Q: A tryptophan sits on a strand in the binding site of this target, a HicB-like antitoxin domain protein. The target sequence is MLKSYPVIFHKEEEGYWVEFPEFGGGTQGEDLEEAMKNARQMLESVLASYLDEGLVLPISSDIQKISVEDGFATMIQADPSPYLKNNKAIRKNVTVPEWLIRLADRDRVNYSEVLTKALEKKLQL

The starting nanobody is EVQLVESGGGLVQPGGSLTLSCAASGSTSNIVSMAWYRQAPGKKRELVAEILITGFTSYMDSVKGRFTISRDNAKNSVYLQMNSLRAEDTAVYYCAAKEPGYKRYNPGHWGQGTLVTVSS

Folding the sequences together gives this model.
């Protein structure tokens, strides 16, 4: 699950300070490479903490609407999936109309896969 | 509208402790983090500690191990426990609350500040 968010980099005399408009928090780096690495790592951790707490992820901002006077904005991609604490599958009992179950069984549908994908789409993940 | 009211500042001896409080009221449902900033005379305002809505905390290097940020969701309040205070911690401390989005369209909210003086 890849998510992209705008991140603001502020150039300072001794490196970069990094700001996360959608989440708060910040990080830094002594040069651009370190700042980018640290920004991705922090984004991964923050996204995972949102999902583990059952919070809805903020909608990613349109980077073209971000105005930065003393730096620049860029999009950073991160995948929080490896960092989720509650990533184990659990059972849920559901009721589905019999006619639909018969069709799904005929086509050998994987119920868990279909349900997981549908939930991800409904939750905009 | 978000309103932030700080309290708990005062005069303390070096090595002492203080707890700052920030009570948030109003339309707080969109807040994604709360933070403590400080500003000493003649210096830039600096981020001291921040707590995200998820409970994730971060600190400036000089206060790590001495300061602890926490929140009480039932009281809509954020606290800064300051231990082992030093003269360089003397500043006006400001509570801030952040909403999601770009800075231009979702500005932060600030309290009025509370003065902490560390002096023997």
């Amino acid at each position: 699950m890849l998510k992209s968010y705008p991140v603001i980099f502020h150039k300072e005399e001794e490196g970069y300070w990094v700001e996360f408009p959608e989440f708060g928090g910040g990080t830094q780096g002594e040069d651009l490479e370190e700042a980018m690495k640290n920004a991705r790592q922090m984004l991964e951790s923050v996204l995972a903490s949102y999902l583990d707490e059952g919070l809805v992820l903020p909608i990613s901002s349109d980077i073209q609407k971000i105005s930065v006077e003393d730096g620049f904005a860029t999009m950073i991609q991160a995948d929080p999936s490896p960092y989720l604490k509650n990533n184990k599958a659990i059972r849920k009992n559901v009721t589905v109309p019999e006619w639909l179950i018969r069709l799904a069984d005929r086509d050998r549908v994987n119920y868990s896969e279909v349900l997981t994908k549908a939930l991800e789409k409904k939750l905009q993940l | 509208e978000v309103q932030l009211v700080e309290s708990g500042g005062g005069l303390v001896q070096p090595g002492g402790s203080l707890t700052l409080s920030c009570a948030a009221s109003g339309s707080t449902s969109n807040i994604v983090s709360m933070a403590w900033y400080r500003q000493a005379p003649g210096k830039k305002r600096e981020l001291v500690a921040e707590i995200l809505i998820t409970g994730f905390t971060s600190y400036m290097d000089s206060v790590k191990g001495r300061f602890t940020i926490s929140r009480d969701n039932a009281k809509n309040s954020v606290y800064l426990q300051m231990n082992s205070l030093r003269a360089e911690d003397t500043a006006v401390y400001y509570c801030a609350a952040k909403e999601p989005g770009y800075k231009r369209y979702n500005p932060g909210h600030w309290g009025q500040g509370t003065l902490v003086t560390v002096s023997s």

How do they meet?

A: Numbering sequentially along each chain, the binder's CDR2 lies against a target helix and the strand at G24, while CDR1 touches target F23 and CDR3 reaches target P21. All structures and effects here are a model's predictions, plausible but unverified by measurement.

Q: Binder T54 touches target S49 and Y50, hydrogen-bonding to the serine. Is T54→Q worth it?

A: Probably not; binding is predicted to fall. The mutant has no reliable placement, but glutamine may be too long beside the helix. The start remains the reference, our best design so far.

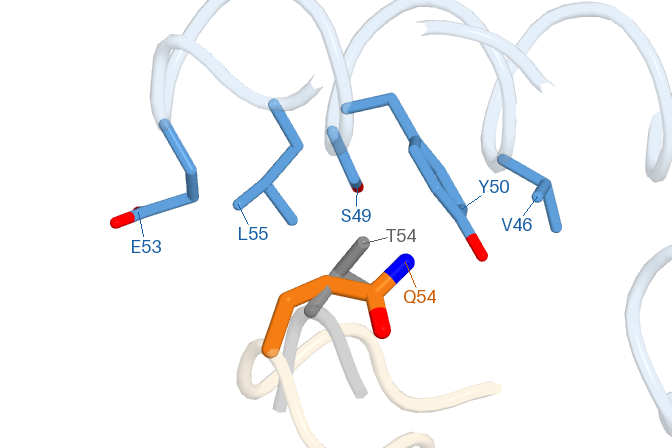
T54→Q near target S49 and Y50, with the old side chain gray, the new orange and target residues blue. These views use one predicted model apiece and draw its polar contacts as dashes; the text goes by what most predictions agree on, which may be fewer bonds.

Q: Binder K103 grazes target E19. True or false: K103→T would boost affinity.

A: True, predicted affinity rises, and this becomes the reference. T103 rests against E19, and binder R104 gains a backbone hydrogen bond to that glutamate. A shorter side chain may let the loop settle closer.

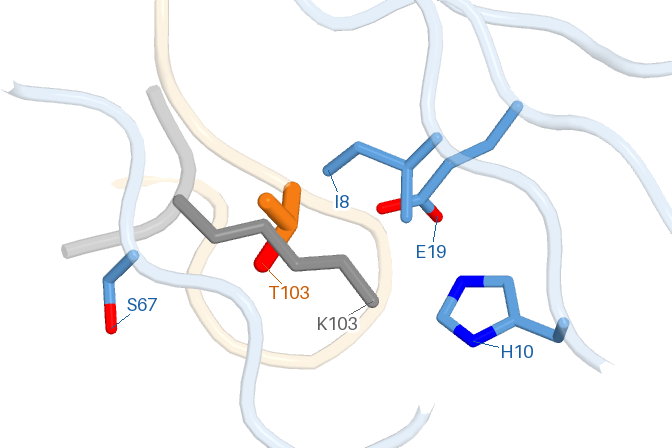
K103→T near target I8 and E19.

Q: Binder L52 lies against target G24. Is L52→Y worth synthesizing for tighter binding?

A: No, it is predicted to bind far worse. No trustworthy pose emerges; a ring may not fit so near the target's backbone.

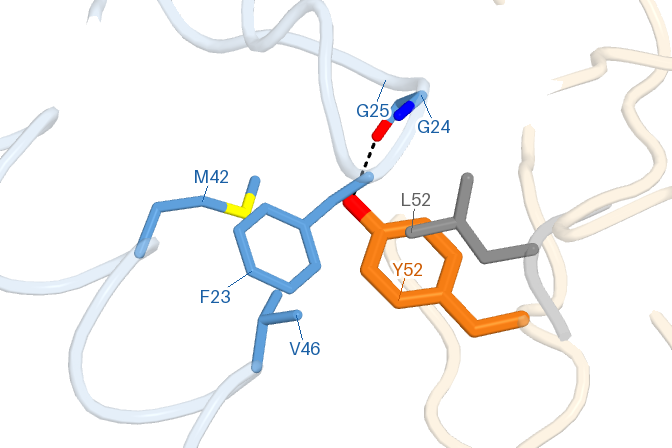
L52→Y near target F23, G24 and V46.

Q: Binder K98 touches target P21 and G24 and hydrogen-bonds to the F20 backbone. What is the impact of K98→F?

A: Computed binding drops sharply, leaving the pose uncertain. Phenylalanine's side chain cannot donate that bond, which may explain the loss.

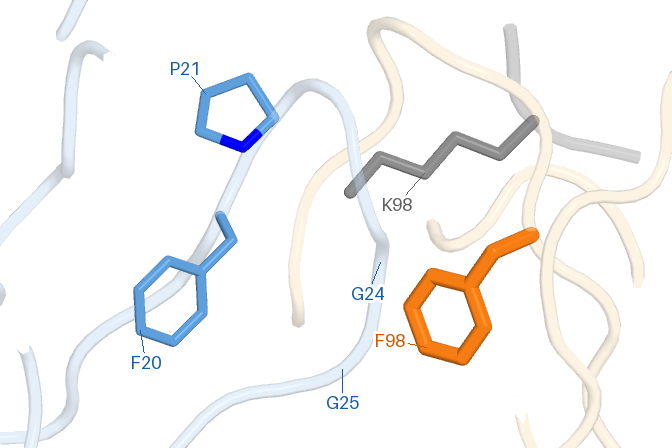
K98→F near target F20, P21 and G24.

Q: Binder Y102 only brushes target P21. Is Y102→R worth trying?

A: Probably, yes. A gain is predicted, and it joins the reference. Arginine only skims target E19 and P21, so contacts explain little, though its charge may suit this acidic neighbourhood.

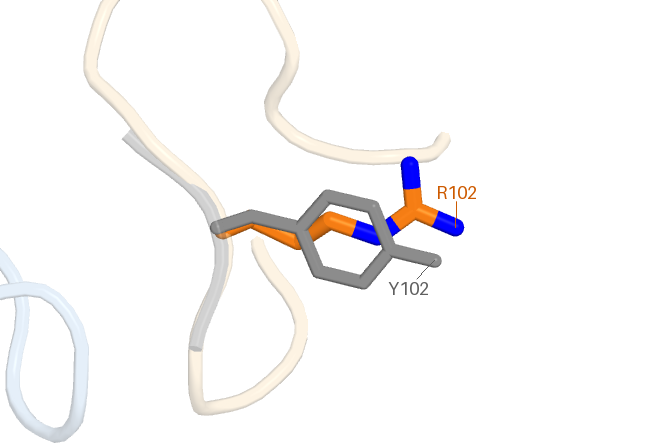
Y102→R, with no target residue close enough to draw.

Q: The backbone of binder G101 hydrogen-bonds to target P21 and E22. True or false: G101→I would raise affinity.

A: False; modelled affinity falls steeply, with no dependable pose. This close backbone approach probably relies on glycine's small size and flexibility.

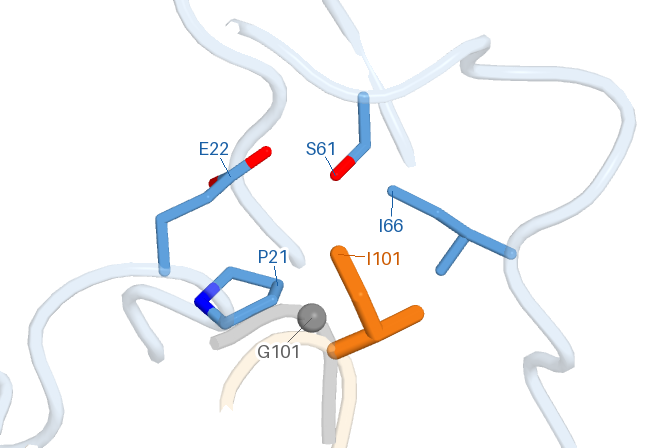
G101→I near target P21 and E22.

Q: Binder F56 touches target S45 and V46, and G101 has those same backbone bonds. Is F56→Y/G101→K worth making?

A: No, much weaker binding is expected, and the mutant cannot be placed reliably. Losing glycine is a plausible cause, but neither substitution is isolated.

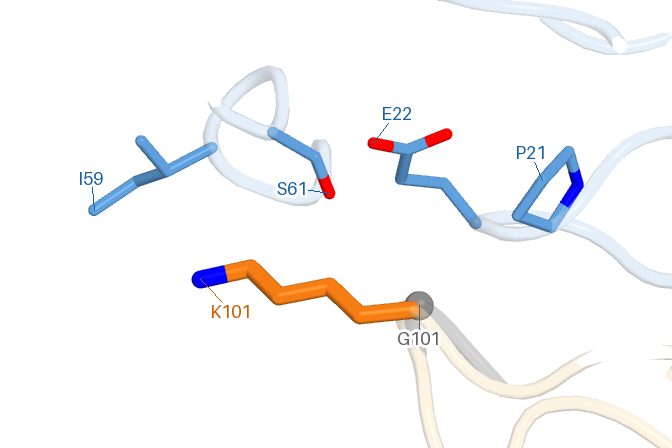
G101→K near target P21, E22 and S61.

Q: Binder T103 lightly touches target I8, E19 and S67. Binder R104 meets target W17 and makes a backbone hydrogen bond to E19. What does T103→L/R104→Y do?

A: Predicted binding strengthens, and both enter the reference. L103 nestles against target I8, E19 and P21, while Y104 covers H10, W17 and E19 and keeps the backbone bond. Leucine's nonpolar bulk and tyrosine's ring probably cover these strands better, though the gain belongs to the pair.

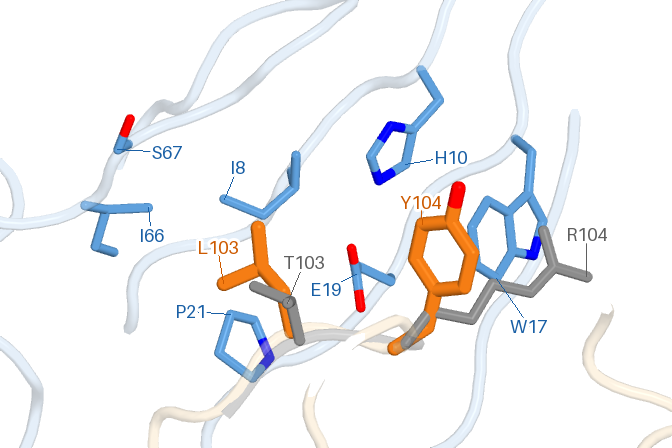
T103→L/R104→Y near target I8, H10, W17 and E19.

Q: Binder V32 touches target F23, and Y104 has the contacts just described. Is V32→A/Y104→R worth it?

A: Not for binding; little change is expected, so the reference stands. A32 still reaches F23, and R104 keeps target W17 and the backbone bond to E19. Tyrosine may be dispensable, although the substitutions could offset each other.

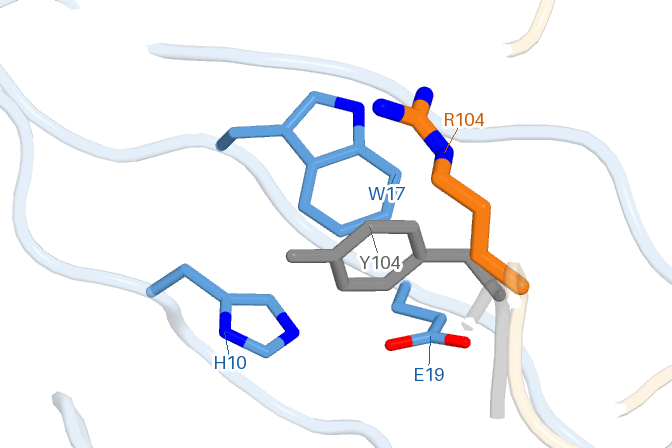
Y104→R near target H10, W17 and E19.

Q: True or false: V32→L, at that same contact with target F23, would boost affinity.

A: False; predicted affinity is far lower. Leucine reaches target E22 as well as F23, and contacts appear elsewhere, but binder K98 loses its packing against target P21 and G24. The extra bulk may shift the binder off that patch.

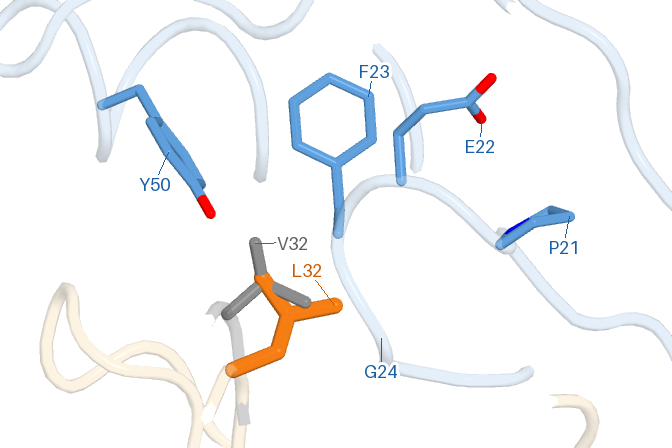
V32→L near target E22 and F23.

Q: Binder P100 makes only glancing contact with target P21, E22 and P58. Is P100→R worth synthesizing?

A: No, it is expected to bind worse. Arginine lies against E22 and P58, but binder K98 loses target P21. Proline's rigidity may matter more than added contact.

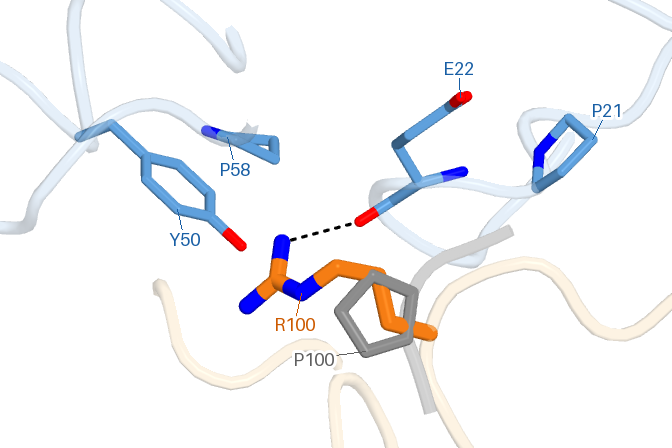
P100→R near target E22 and P58.

Q: Binder R102 skims target E19 and P21, while L103 sits against both and target I8. What is the impact of R102→G/L103→T?

A: Computed binding decreases. G102 just brushes P21, T103 makes only faint contacts, and binder Y104 loses target H10. Lost charge, poorer packing or a looser loop could each contribute.

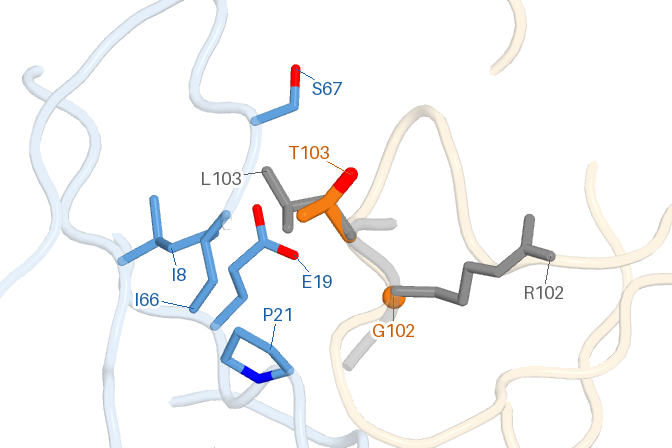
R102→G/L103→T near target I8, E19 and P21.

Q: Binder S58 scarcely reaches target G25. Is S58→D worthwhile?

A: Not for binding; no real change is predicted, and the reference keeps serine. Aspartate hydrogen-bonds to the backbone of target G26, but the cost of shedding water from its charge may cancel the benefit.

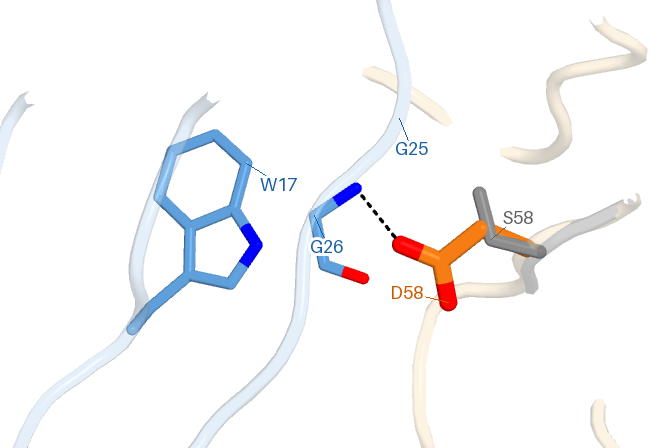
S58→D near target G25 and G26.

Q: Back at binder P100, with its light touch on target P21, E22 and P58, true or false: P100→L would improve affinity.

A: False; a large drop is predicted, with no convincing pose. As with arginine, the loop may lose a shape that proline supports.

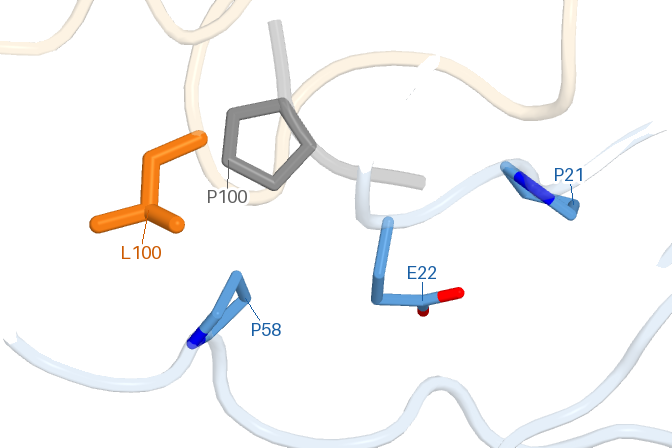
P100→L laid onto the reference's pose, near target P21, E22 and P58.

Q: Binder T54 now rests against target S49 and Y50. Is T54→K worth making?

A: No, modelled binding is far worse. Lysine keeps S49 and forms a salt bridge with target E53, but leaves Y50, and binder F56 loses target M42. As with glutamine, a long side chain seems to fit this helix poorly.

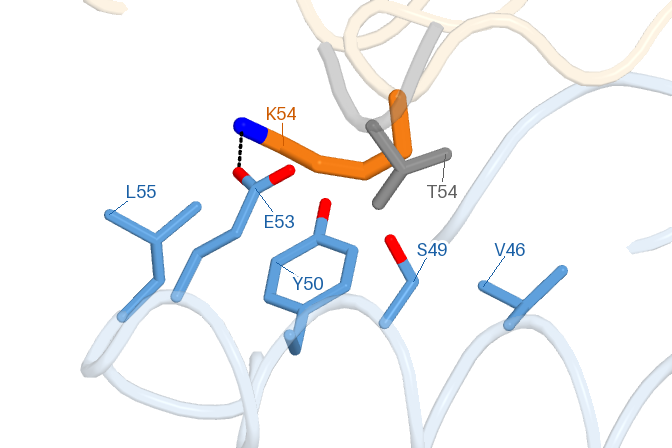
T54→K near target S49, Y50 and E53.

Q: Binder G101 bonds backbone to backbone with target P21. How does G101→N affect binding?

A: Predicted binding weakens greatly. Asparagine keeps that bond and adds one to target S61, while binder K98 loses P21. The contacts hardly explain so large a fall; backbone strain on replacing glycine would fit all the mutants here.

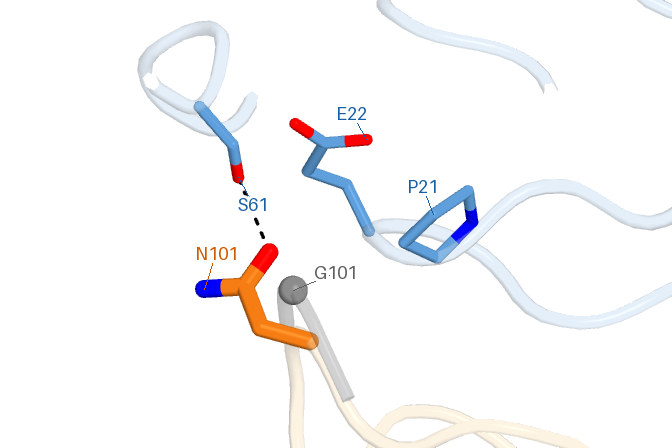
G101→N near target P21 and S61.

Q: Binder I53 touches target Y50 and L55, and Y104 covers target H10, W17 and E19. Is I53→V/Y104→W worth it?

A: Not for binding, which is expected to stay about level, so the reference holds. V53 loses L55 and W104 loses H10, but their other contacts persist, including the backbone bond to E19. Those may be the more important ones.

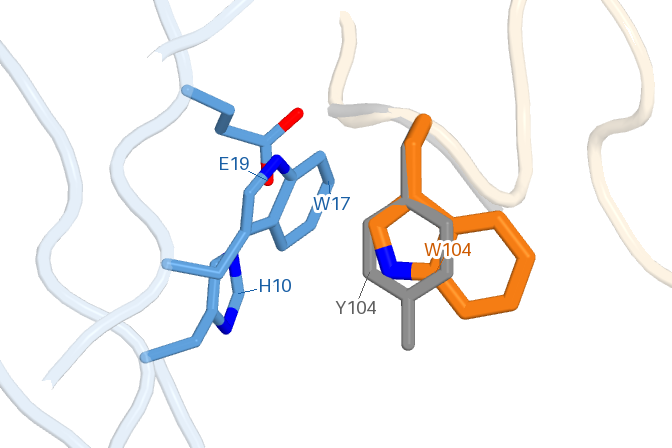
Y104→W near target H10, W17 and E19.

Q: Which design comes out best overall?

A: The one carrying Y102→R/K103→L/R104→Y relative to the start. It is predicted to bind far better, with moderate confidence in its interface. Its sequence is EVQLVESGGGLVQPGGSLTLSCAASGSTSNIVSMAWYRQAPGKKRELVAEILITGFTSYMDSVKGRFTISRDNAKNSVYLQMNSLRAEDTAVYYCAAKEPGRLYYNPGHWGQGTLVTVSS

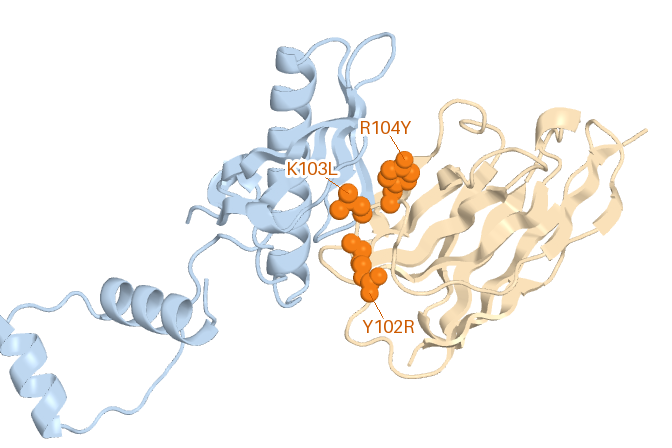
The whole final complex, with the target pale blue, the binder pale orange and the side chains changed by Y102→R/K103→L/R104→Y as orange spheres.

Q: So what does this target want from a binder?

A: Along the target's strands, the predictions favor leucine at binder position 103 against I8, E19 and P21, with arginine preferred to tyrosine at 102. Binder position 104 should cover target W17 and keep its backbone bond to E19. Tyrosine does so, though arginine and tryptophan fare similarly in paired substitutions.

Around the target's P21 to G25 stretch, they favor the binder's flexible G101, rigid P100 and long, charged K98, with modest aliphatic side chains at 32 and 52. Binder E50 bonds to the backbone there but is never varied. Against the target's helix, they favor a compact threonine at binder position 54, flanked by nonpolar residues at 53 and 56.

They argue against extra bulk at binder positions 32 and 52, a ring at 98, long side chains at 54, and replacing P100 or G101, even where the substitution offers a new hydrogen bond or salt bridge.